Reading a nanobody against the CUB domain of NAS-39, one substitution at a time

The target is the CUB domain of zinc metalloproteinase nas-39 from Caenorhabditis elegans.

Target sequence: CGGYLKASNGSISSPNFPEMYPNSKTCIWEIEAPDGYHIFLNFTKFNVEGMKTECAYDYVKIGDSEKLCGEYHEALLFTTPRNRVRIEFSSDSSVERDGFFANFIAD

Starting nanobody, numbered sequentially along the chain: QVQLQESGGGLVQAGGSLRLSCAASGNISRIHFMGWYRQAPGKEREFVAGIGRNFKLFADSVKGRFTISRDNAKNTVYLQMNSLKPEDTAVYYCAALTYLRSSDYWGQGTQVTVSS

The predicted pose of the binder on its target:
Amino acid sequence: CGGYLKASNGSISSPNFPEMYPNSKTCIWEIEAPDGYHIFLNFTKFNVEGMKTECAYDYVKIGDSEKLCGEYHEALLFTTPRNRVRIEFSSDSSVERDGFFANFIAD
Amino acid sequence: QVQLQESGGGLVQAGGSLRLSCAASGNISRIHFMGWYRQAPGKEREFVAGIGRNFKLFADSVKGRFTISRDNAKNTVYLQMNSLKPEDTAVYYCAALTYLRSSDYWGQGTQVTVSS
Repeated sequence: CGGYLKASNGSISSPNFPEMYPNSKTCIWEIEAPDGYHIFLNFTKFNVEGMKTECAYDYVKIGDSEKLCGEYHEALLFTTPRNRVRIEFSSDSSVERDGFFANFIAD
Repeated sequence: QVQLQESGGGLVQAGGSLRLSCAASGNISRIHFMGWYRQAPGKEREFVAGIGRNFKLFADSVKGRFTISRDNAKNTVYLQMNSLKPEDTAVYYCAALTYLRSSDYWGQGTQVTVSS
């Protein structure tokens, strides 16, 4: 999981998606769009263990964002300030959920 | 800093059409994506449609029935809703994204009611 993605579009997901993600996993993506673009992220599925106010266990972090966790039934949408973003997924030693799936588009 | 003003809601019979408008004003230079969410009573808010600089995005439930457009001179986004169903009844909210946040700015909401 993780890696460097130089593309105008694509997708990322938690390991094993659409099945539950494994415990004790860290995935780091670096996404790079063409110079002058922003990256639009559309999380169409998101169910990551934790309390939304704290995310002390499992989380997704987009660049400098606060950690994201919990279950969202609506699409989660983000736009980056630059053409490059680091995305981190981290799971602790217990409790798995369905994970996440996100599309990205250079815009 | 940014104000969003919705208009165009109302009552319409099933199968009919409505066009919603969302005008943006204020410090809009950092807004690259505008969209529509809706919330029916007792339900969670859901994404409907949105428009970026070079793409459009639609929820599966409205694909083929709704279209979205933007007039950059007026800083206004339009949601054309066709073939409306009673299930489309909701308060529709315009929203705008800034960097690294899901939605920073929201309009007041406009009621759309589709009678059968």

The structures and the direction of every binding change described here come from computation, and no measurement has confirmed them.

Q: The starting nanobody is the first baseline. What happens when N54R, in the second binding loop (CDR2), is combined with R101Y and D104I, both in the third (CDR3)?

A: The calculation favors this variant, and it becomes the new baseline. Asn54 makes a backbone hydrogen bond to the target's Asp107 and another through its side chain. Arg54 keeps the backbone bond, hydrogen-bonds through its side chain to the backbone of Asp107, and also rests against the target's Tyr37. At 101, Arg only grazes the target's Leu77 and Phe78, and Tyr makes no lasting contact; position 104 touches nothing steadily before or after. Elsewhere, the binder's Arg45 gains a salt bridge with the target's Glu74, while Leu100 loses its backbone pairing with Thr79. A long, positive side chain plausibly suits the acidic Asp107, but the three substitutions arrive together and their shares are unknown.

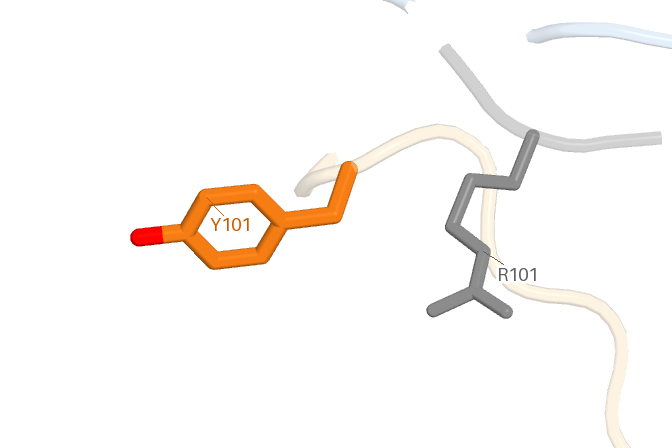
Close-up of R101Y, with the old binder laid onto the new pose: the old side chain is gray, the new one orange and target residues blue, though none is close enough to be drawn. Dashes in these pictures mark polar contacts in a single prediction; a bond that most other predictions lack is treated as absent in the text.

Q: What do R53L in CDR2 and L100S in CDR3 do together?

A: By the model, this variant is more likely to bind, so both substitutions are carried forward. Arg53 hydrogen-bonds to the target's Asp107 through its backbone and its side chain. Leu53 gives up the side-chain bond but keeps the backbone one and still lies against Asp107. Next door, Arg54 now forms a salt bridge with Asp107, and the binder's His32 gains hydrogen bonds to the target's Thr79 and Asp107. Ser100 merely brushes Thr79, where Leu100 had no steady contact. Perhaps one arginine is enough for one aspartate, though the pair doesn't show which substitution matters more.

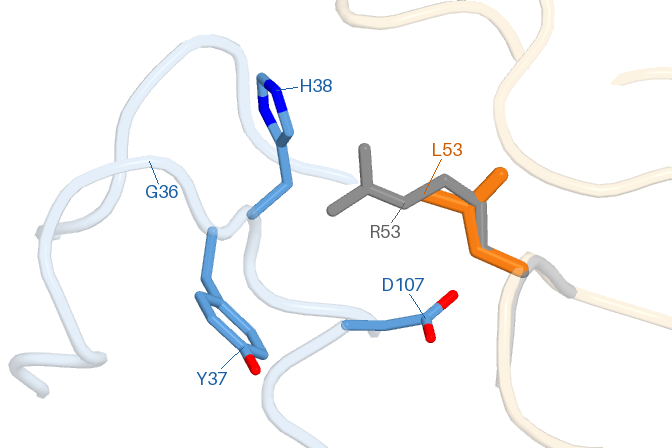
Close-up of R53L, with the target's Gly36, Tyr37, His38 and Asp107.

Q: How does the baseline respond to F33W in CDR1 and Y101F in CDR3?

A: This variant is strongly disfavored by the calculation, and the baseline stays. Trp33 covers the same target residues as Phe33, namely Phe40 and Leu77. In the baseline, Tyr101 sits among the target's Ile62, Gly63, Asp64, Ser65, Thr80, Pro81 and Val85; Phe101 keeps most of these but loses Asp64 and Ser65. Those two are polar, so the missing hydroxyl may count, but the larger ring at 33 could equally be at fault.

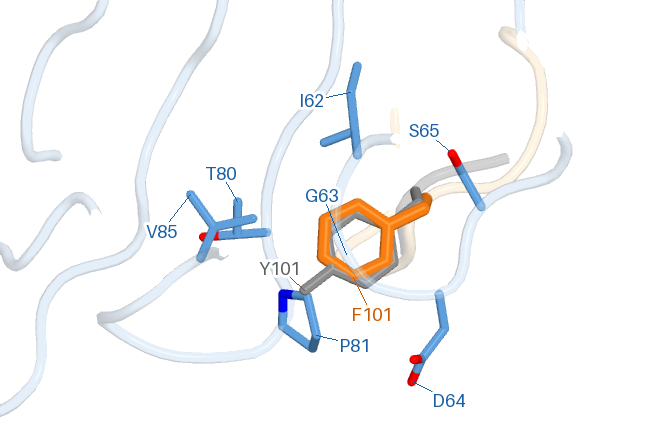
Close-up of Y101F, with the target's Ile62, Gly63, Asp64, Ser65, Thr80, Pro81 and Val85.

Q: Can leucine stand in for phenylalanine in CDR2, as F55L?

A: The model rates this variant much less likely to bind, and it is dropped. Phe55 lies against the target's Phe40, Ile105 and Asp107. Leu55 touches all three and even adds a backbone hydrogen bond to Asp107, while the neighboring Arg54 loses its salt bridge there. The contacts alone don't account for so large a drop; the loss of a broad aromatic ring beside Phe40 is one possible reason.

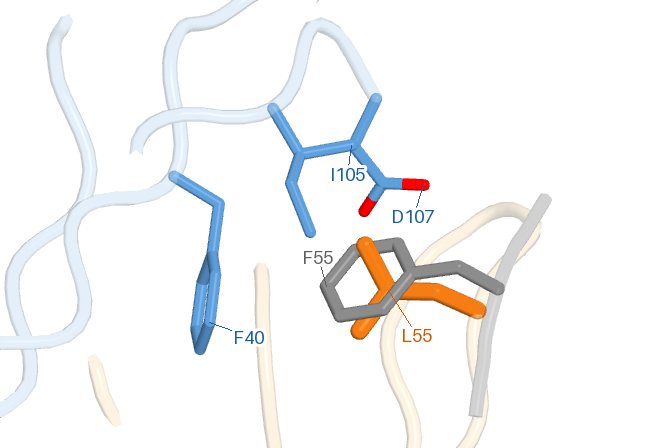
Close-up of F55L, with the target's Phe40, Ile105 and Asp107.

Q: What does an acidic side chain do at the tip of CDR2, as G52D?

A: It is heavily disfavored by the calculation, so Gly52 remains. Gly52 comes close to the target's Asp107 without a firm contact. With Asp52, the model finds no placement it can trust, so there are no new contacts to compare. A second negative charge near Asp107 would be expected to repel it, which fits the result.

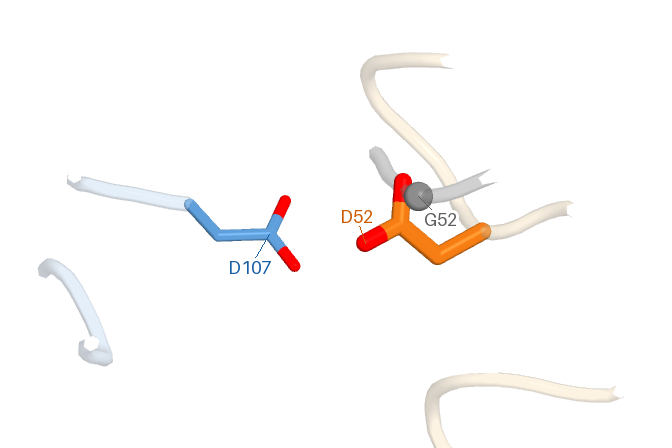
Close-up of G52D, with the target's Asp107.

Q: What if three positions gain larger or different aromatic groups at once: F33W in CDR1, L53F in CDR2 and Y99W in CDR3?

A: The variant is less likely to bind, by the model, and the baseline is unchanged. On paper little is lost. Trp33 keeps the target's Phe40 and Leu77, Phe53 keeps both its backbone hydrogen bond to Asp107 and its packing there, and Trp99 holds on to His38 while adding Pro81. The listed contacts don't explain the decline, and nothing here separates the three substitutions.

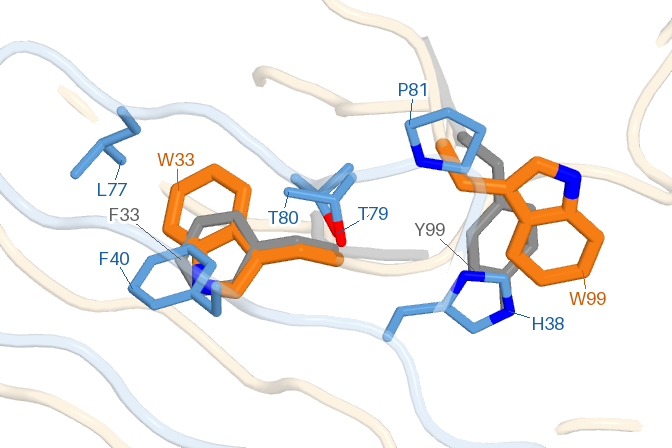
Close-up of Y99W and F33W, with the target's His38, Phe40, Leu77, Thr79, Thr80 and Pro81.

Q: How much of Phe33 does the interface need, if F33V trims it to a small hydrophobic side chain?

A: The calculation sees almost no difference, so the baseline keeps Phe33. Val33 still rests against the target's Phe40 but no longer reaches Leu77, and the binder's Arg45 loses its salt bridge with Glu74. The contact with Phe40 may be the part that matters, since a smaller greasy side chain can still supply it.

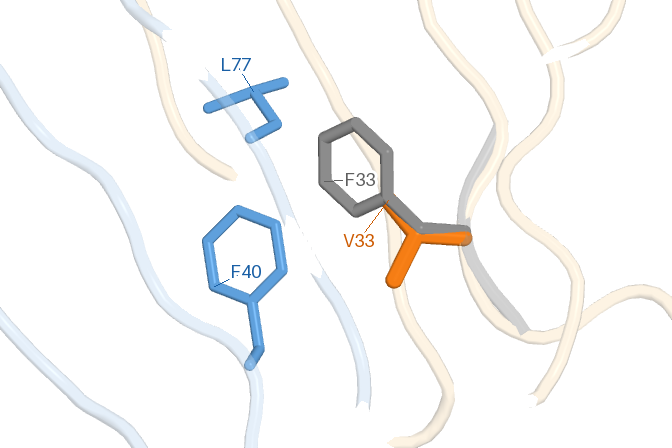
Close-up of F33V, with the target's Phe40 and Leu77.

Q: What follows from F33I in CDR1, R54Y in CDR2 and Y99H in CDR3 together?

A: Much weaker binding is predicted, and none of the three is kept. Ile33 touches the target's Phe40 but not Leu77, much as Val33 does. Tyr54 keeps the backbone hydrogen bond to Asp107 but loses the salt bridge, the side-chain hydrogen bond and the contact with the target's Tyr37. His99 still lies against His38. The lost positive charge beside Asp107 is a reasonable suspect, but the grouping leaves that unproven.

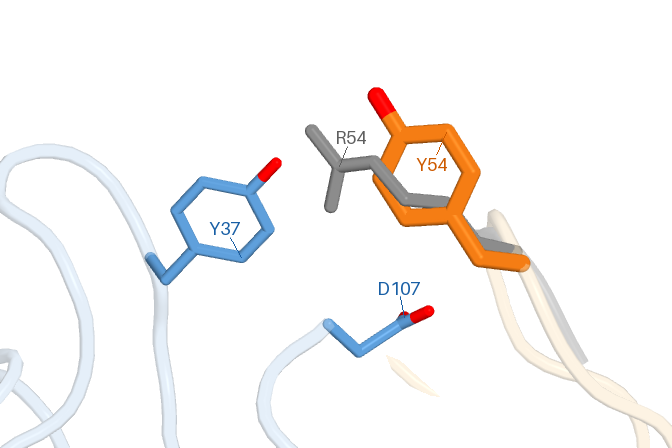
Close-up of R54Y, with the target's Tyr37 and Asp107.

Q: And L53T with R54F, both in CDR2, plus S100F in CDR3?

A: This variant is disfavored by a wide margin in the calculation, and the baseline stands. Thr53 retains its backbone hydrogen bond to the target's Asp107 but not the packing. Phe54 still covers Tyr37 and Asp107, yet can't form Arg54's salt bridge. Phe100, like Ser100, only skims Thr79. The binder's His32 also loses its hydrogen bond to Thr79. Again a charge partner for Asp107 disappears, though the blame can't be divided among the three.

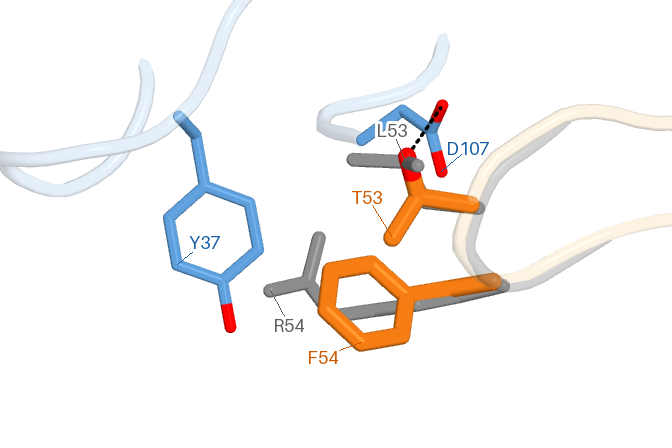
Close-up of R54F and L53T, with the target's Tyr37 and Asp107.

Q: What do R54S and F55L in CDR2 do alongside S100V in CDR3?

A: By the model, binding is far less likely, and the variant is set aside. Ser54 hydrogen-bonds to the target's Asp107 through backbone and side chain, but has no charge to offer and no reach to Tyr37. Leu55 keeps Phe40, Ile105 and Asp107, as it does alone, and Val100 has no steady contact. Since F55L by itself is already strongly disfavored, it could be enough to explain this result; what the other two add is unclear.

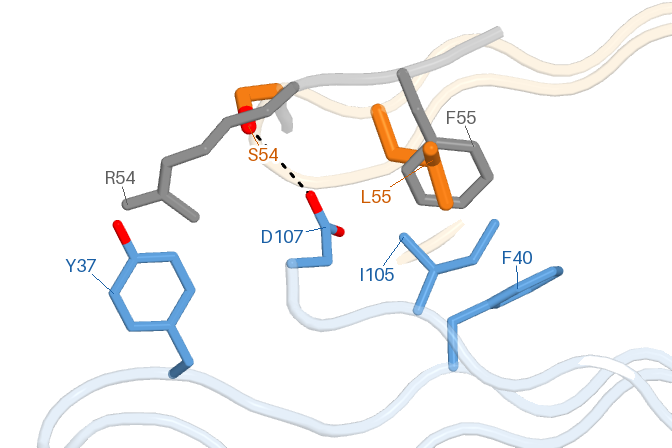
Close-up of F55L and R54S, with the target's Tyr37, Phe40, Ile105 and Asp107.

Q: What if F33G removes the CDR1 side chain while Y99F takes the hydroxyl from the CDR3 tyrosine?

A: The calculation strongly disfavors the pair, and the baseline holds. Gly33 has no steady contact with the target, so the packing on Phe40 and Leu77 is gone. Phe99 stays against His38, just as Tyr99 does. The bare glycine looks like the likelier cause, because it leaves a hydrophobic patch uncovered, but this variant alone can't settle it.

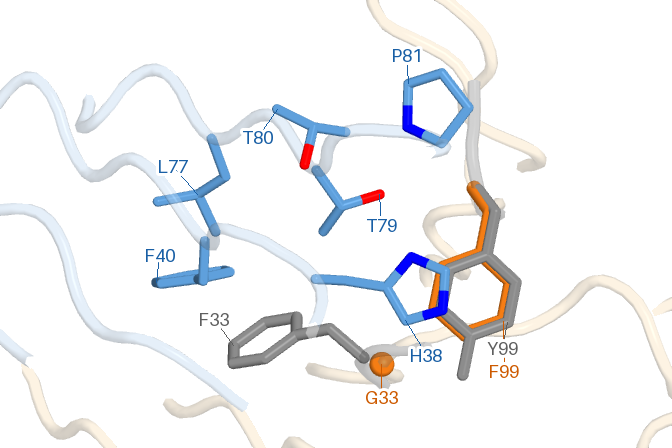
Close-up of Y99F and F33G, with the target's His38, Phe40, Leu77, Thr79, Thr80 and Pro81.

Q: How do R54I and F55Q, side by side in CDR2, fare?

A: Badly: the model makes this variant much less likely to bind, and the baseline remains. It offers no dependable pose, so new contacts can't be read. The substitutions do swap a charged side chain for a greasy one near the target's Asp107, and an aromatic ring for a polar chain near Phe40 and Ile105. Either mismatch could contribute.

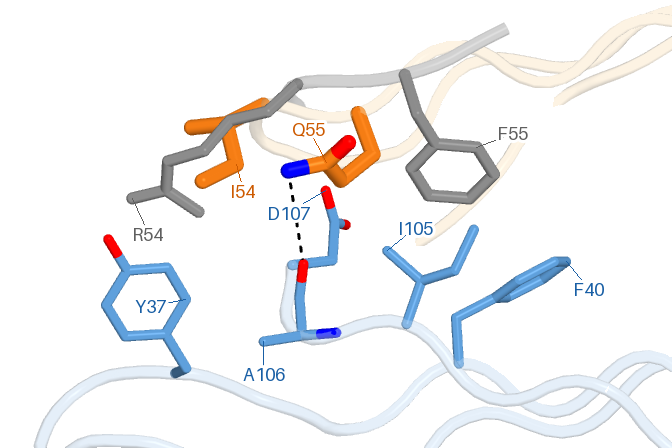
Close-up of F55Q and R54I, with the target's Tyr37, Phe40, Ile105, Ala106 and Asp107.

Q: What is the effect of F33W in CDR1, L57V in CDR2 and Y101K in CDR3?

A: The variant is disfavored by a large margin in the calculation, and nothing carries forward. Here too the predicted placement is unreliable. In the baseline, Leu57 lies against the target's Phe40, and Tyr101 fills a site lined by residues from Ile62 to Val85. Lysine has no ring to cover that site, which may hurt, but the three effects can't be told apart.

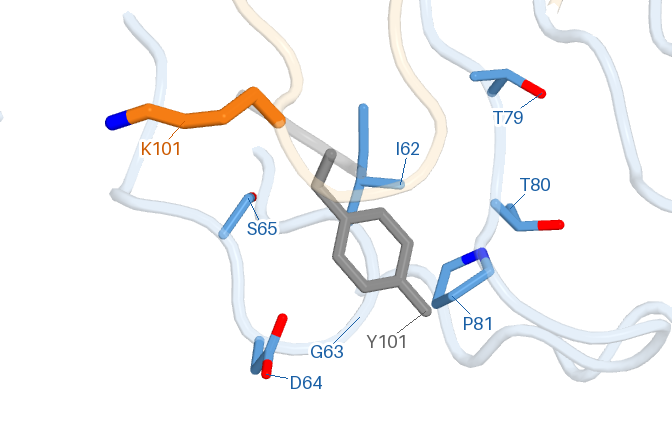
Close-up of Y101K, with the target's Ile62, Gly63, Asp64, Ser65, Thr79, Thr80 and Pro81.

Q: Does the hydroxyl of Tyr99 matter when Y99F is made alone?

A: Hardly at all: the calculation puts this variant level with the baseline, which stays as it is. Phe99 rests against the target's His38 as Tyr99 does, and the binder's Glu44 gains a hydrogen bond to His73. The ring seems to do the work. This also points back to F33G as the main source of the earlier pair's loss, unless the two substitutions interact.

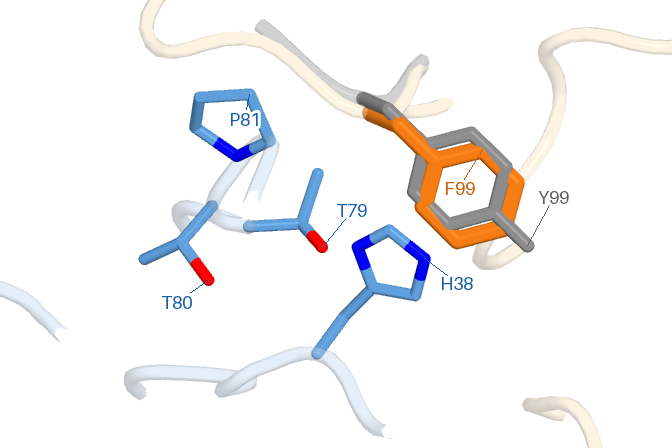
Close-up of Y99F, with the target's His38, Thr79, Thr80 and Pro81.

Q: What happens when L97T puts a small polar side chain at the start of CDR3?

A: The calculation favors it, and Thr97 joins the baseline. Leu97 lies against the target's Phe40, Leu77 and Phe78. Thr97 keeps only Leu77 but gains a hydrogen bond to Thr79. Around it, the binder's His32 now packs against Phe40, and Glu44 hydrogen-bonds to His73 instead of sitting near the like-charged Glu74. A side chain that is part greasy, part polar plausibly suits a spot between Leu77 and Thr79.

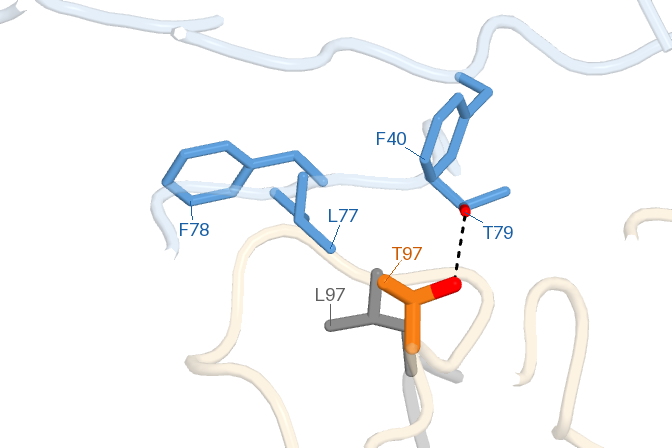
Close-up of L97T, with the target's Phe40, Leu77, Phe78 and Thr79.

Q: How do the neighboring CDR3 substitutions T98D and Y99S behave together?

A: They are much less likely to bind, by the model, and the baseline is kept. Asp98 grazes the target's Thr79, as Thr98 does. Tyr99 packs on His38 and Thr79, whereas Ser99 only skims them, along with Thr80 and Pro81. The binder's His32 shifts to His38, losing Phe40 and its hydrogen bonds to Thr79 and Asp107. The lost ring at 99 may be responsible, but the new acid can't be excluded.

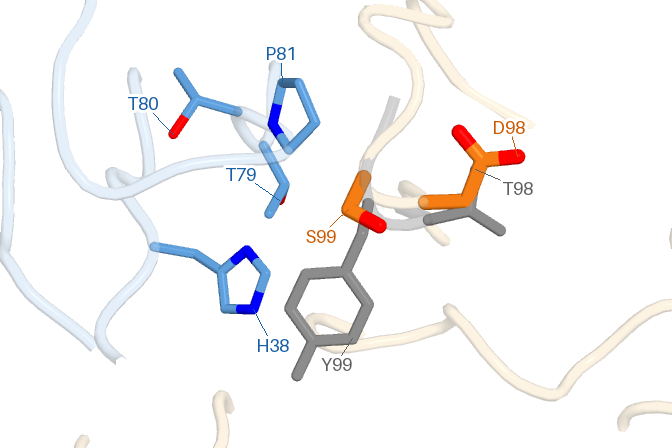
Close-up of Y99S and T98D, with the target's His38, Thr79, Thr80 and Pro81.

Q: And Y99S without its neighbor?

A: It is still strongly disfavored, so Tyr99 stays. The contact changes match those of the pair: Ser99 has only loose touches, and His32 gives up the same partners. Losing the ring is therefore enough for a large predicted drop, while the effect of T98D remains unknown. Serine is probably too small to cover His38.

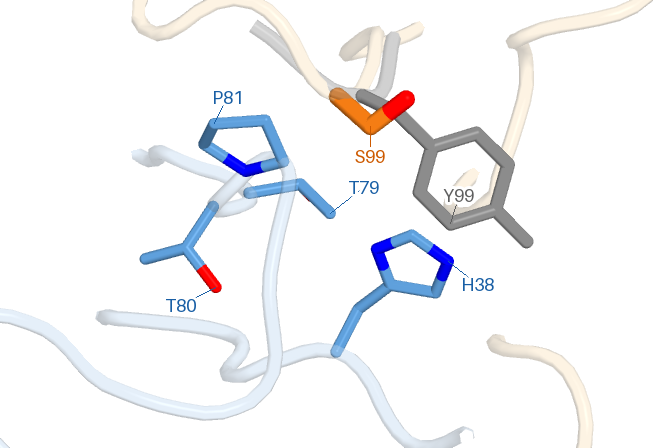
Close-up of Y99S, with the target's His38, Thr79, Thr80 and Pro81.

The overall best design is the baseline carrying R53L, N54R, L97T, L100S, R101Y and D104I. The calculation strongly favors it over the starting nanobody, and its interface is predicted with confidence.

Final sequence: QVQLQESGGGLVQAGGSLRLSCAASGNISRIHFMGWYRQAPGKEREFVAGIGLRFKLFADSVKGRFTISRDNAKNTVYLQMNSLKPEDTAVYYCAATTYSYSSIYWGQGTQVTVSS

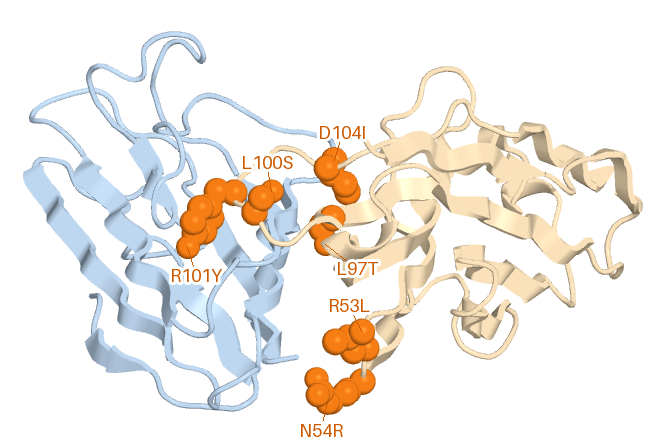
The whole final complex, with the target in pale blue, the binder in pale orange and the side chains that differ from the start as orange spheres.

What does this target want from a binder? Around its Asp107, the predictions favor Arg54 for its charge, Leu53 for packing, and Gly52 left bare. An acid at 52 is best avoided. Every replacement of Arg54 loses, but always in company, so its own weight is uncertain.

Over the target's Phe40 and Ile105, they favor the aromatic ring of Phe55, which leucine doesn't replace. Position 33 needs a hydrophobic side chain, and valine does about as well as phenylalanine; glycine looks poor, and tryptophan appears only in losing groups.

Against His38, position 99 needs a flat ring, Tyr or Phe, and not serine. Thr97 suits the spot between Leu77 and Thr79. Tyr101 fits the site from Ile62 to Val85, though its replacements are never tested alone. Contacts that look intact are no guarantee, as F55L shows.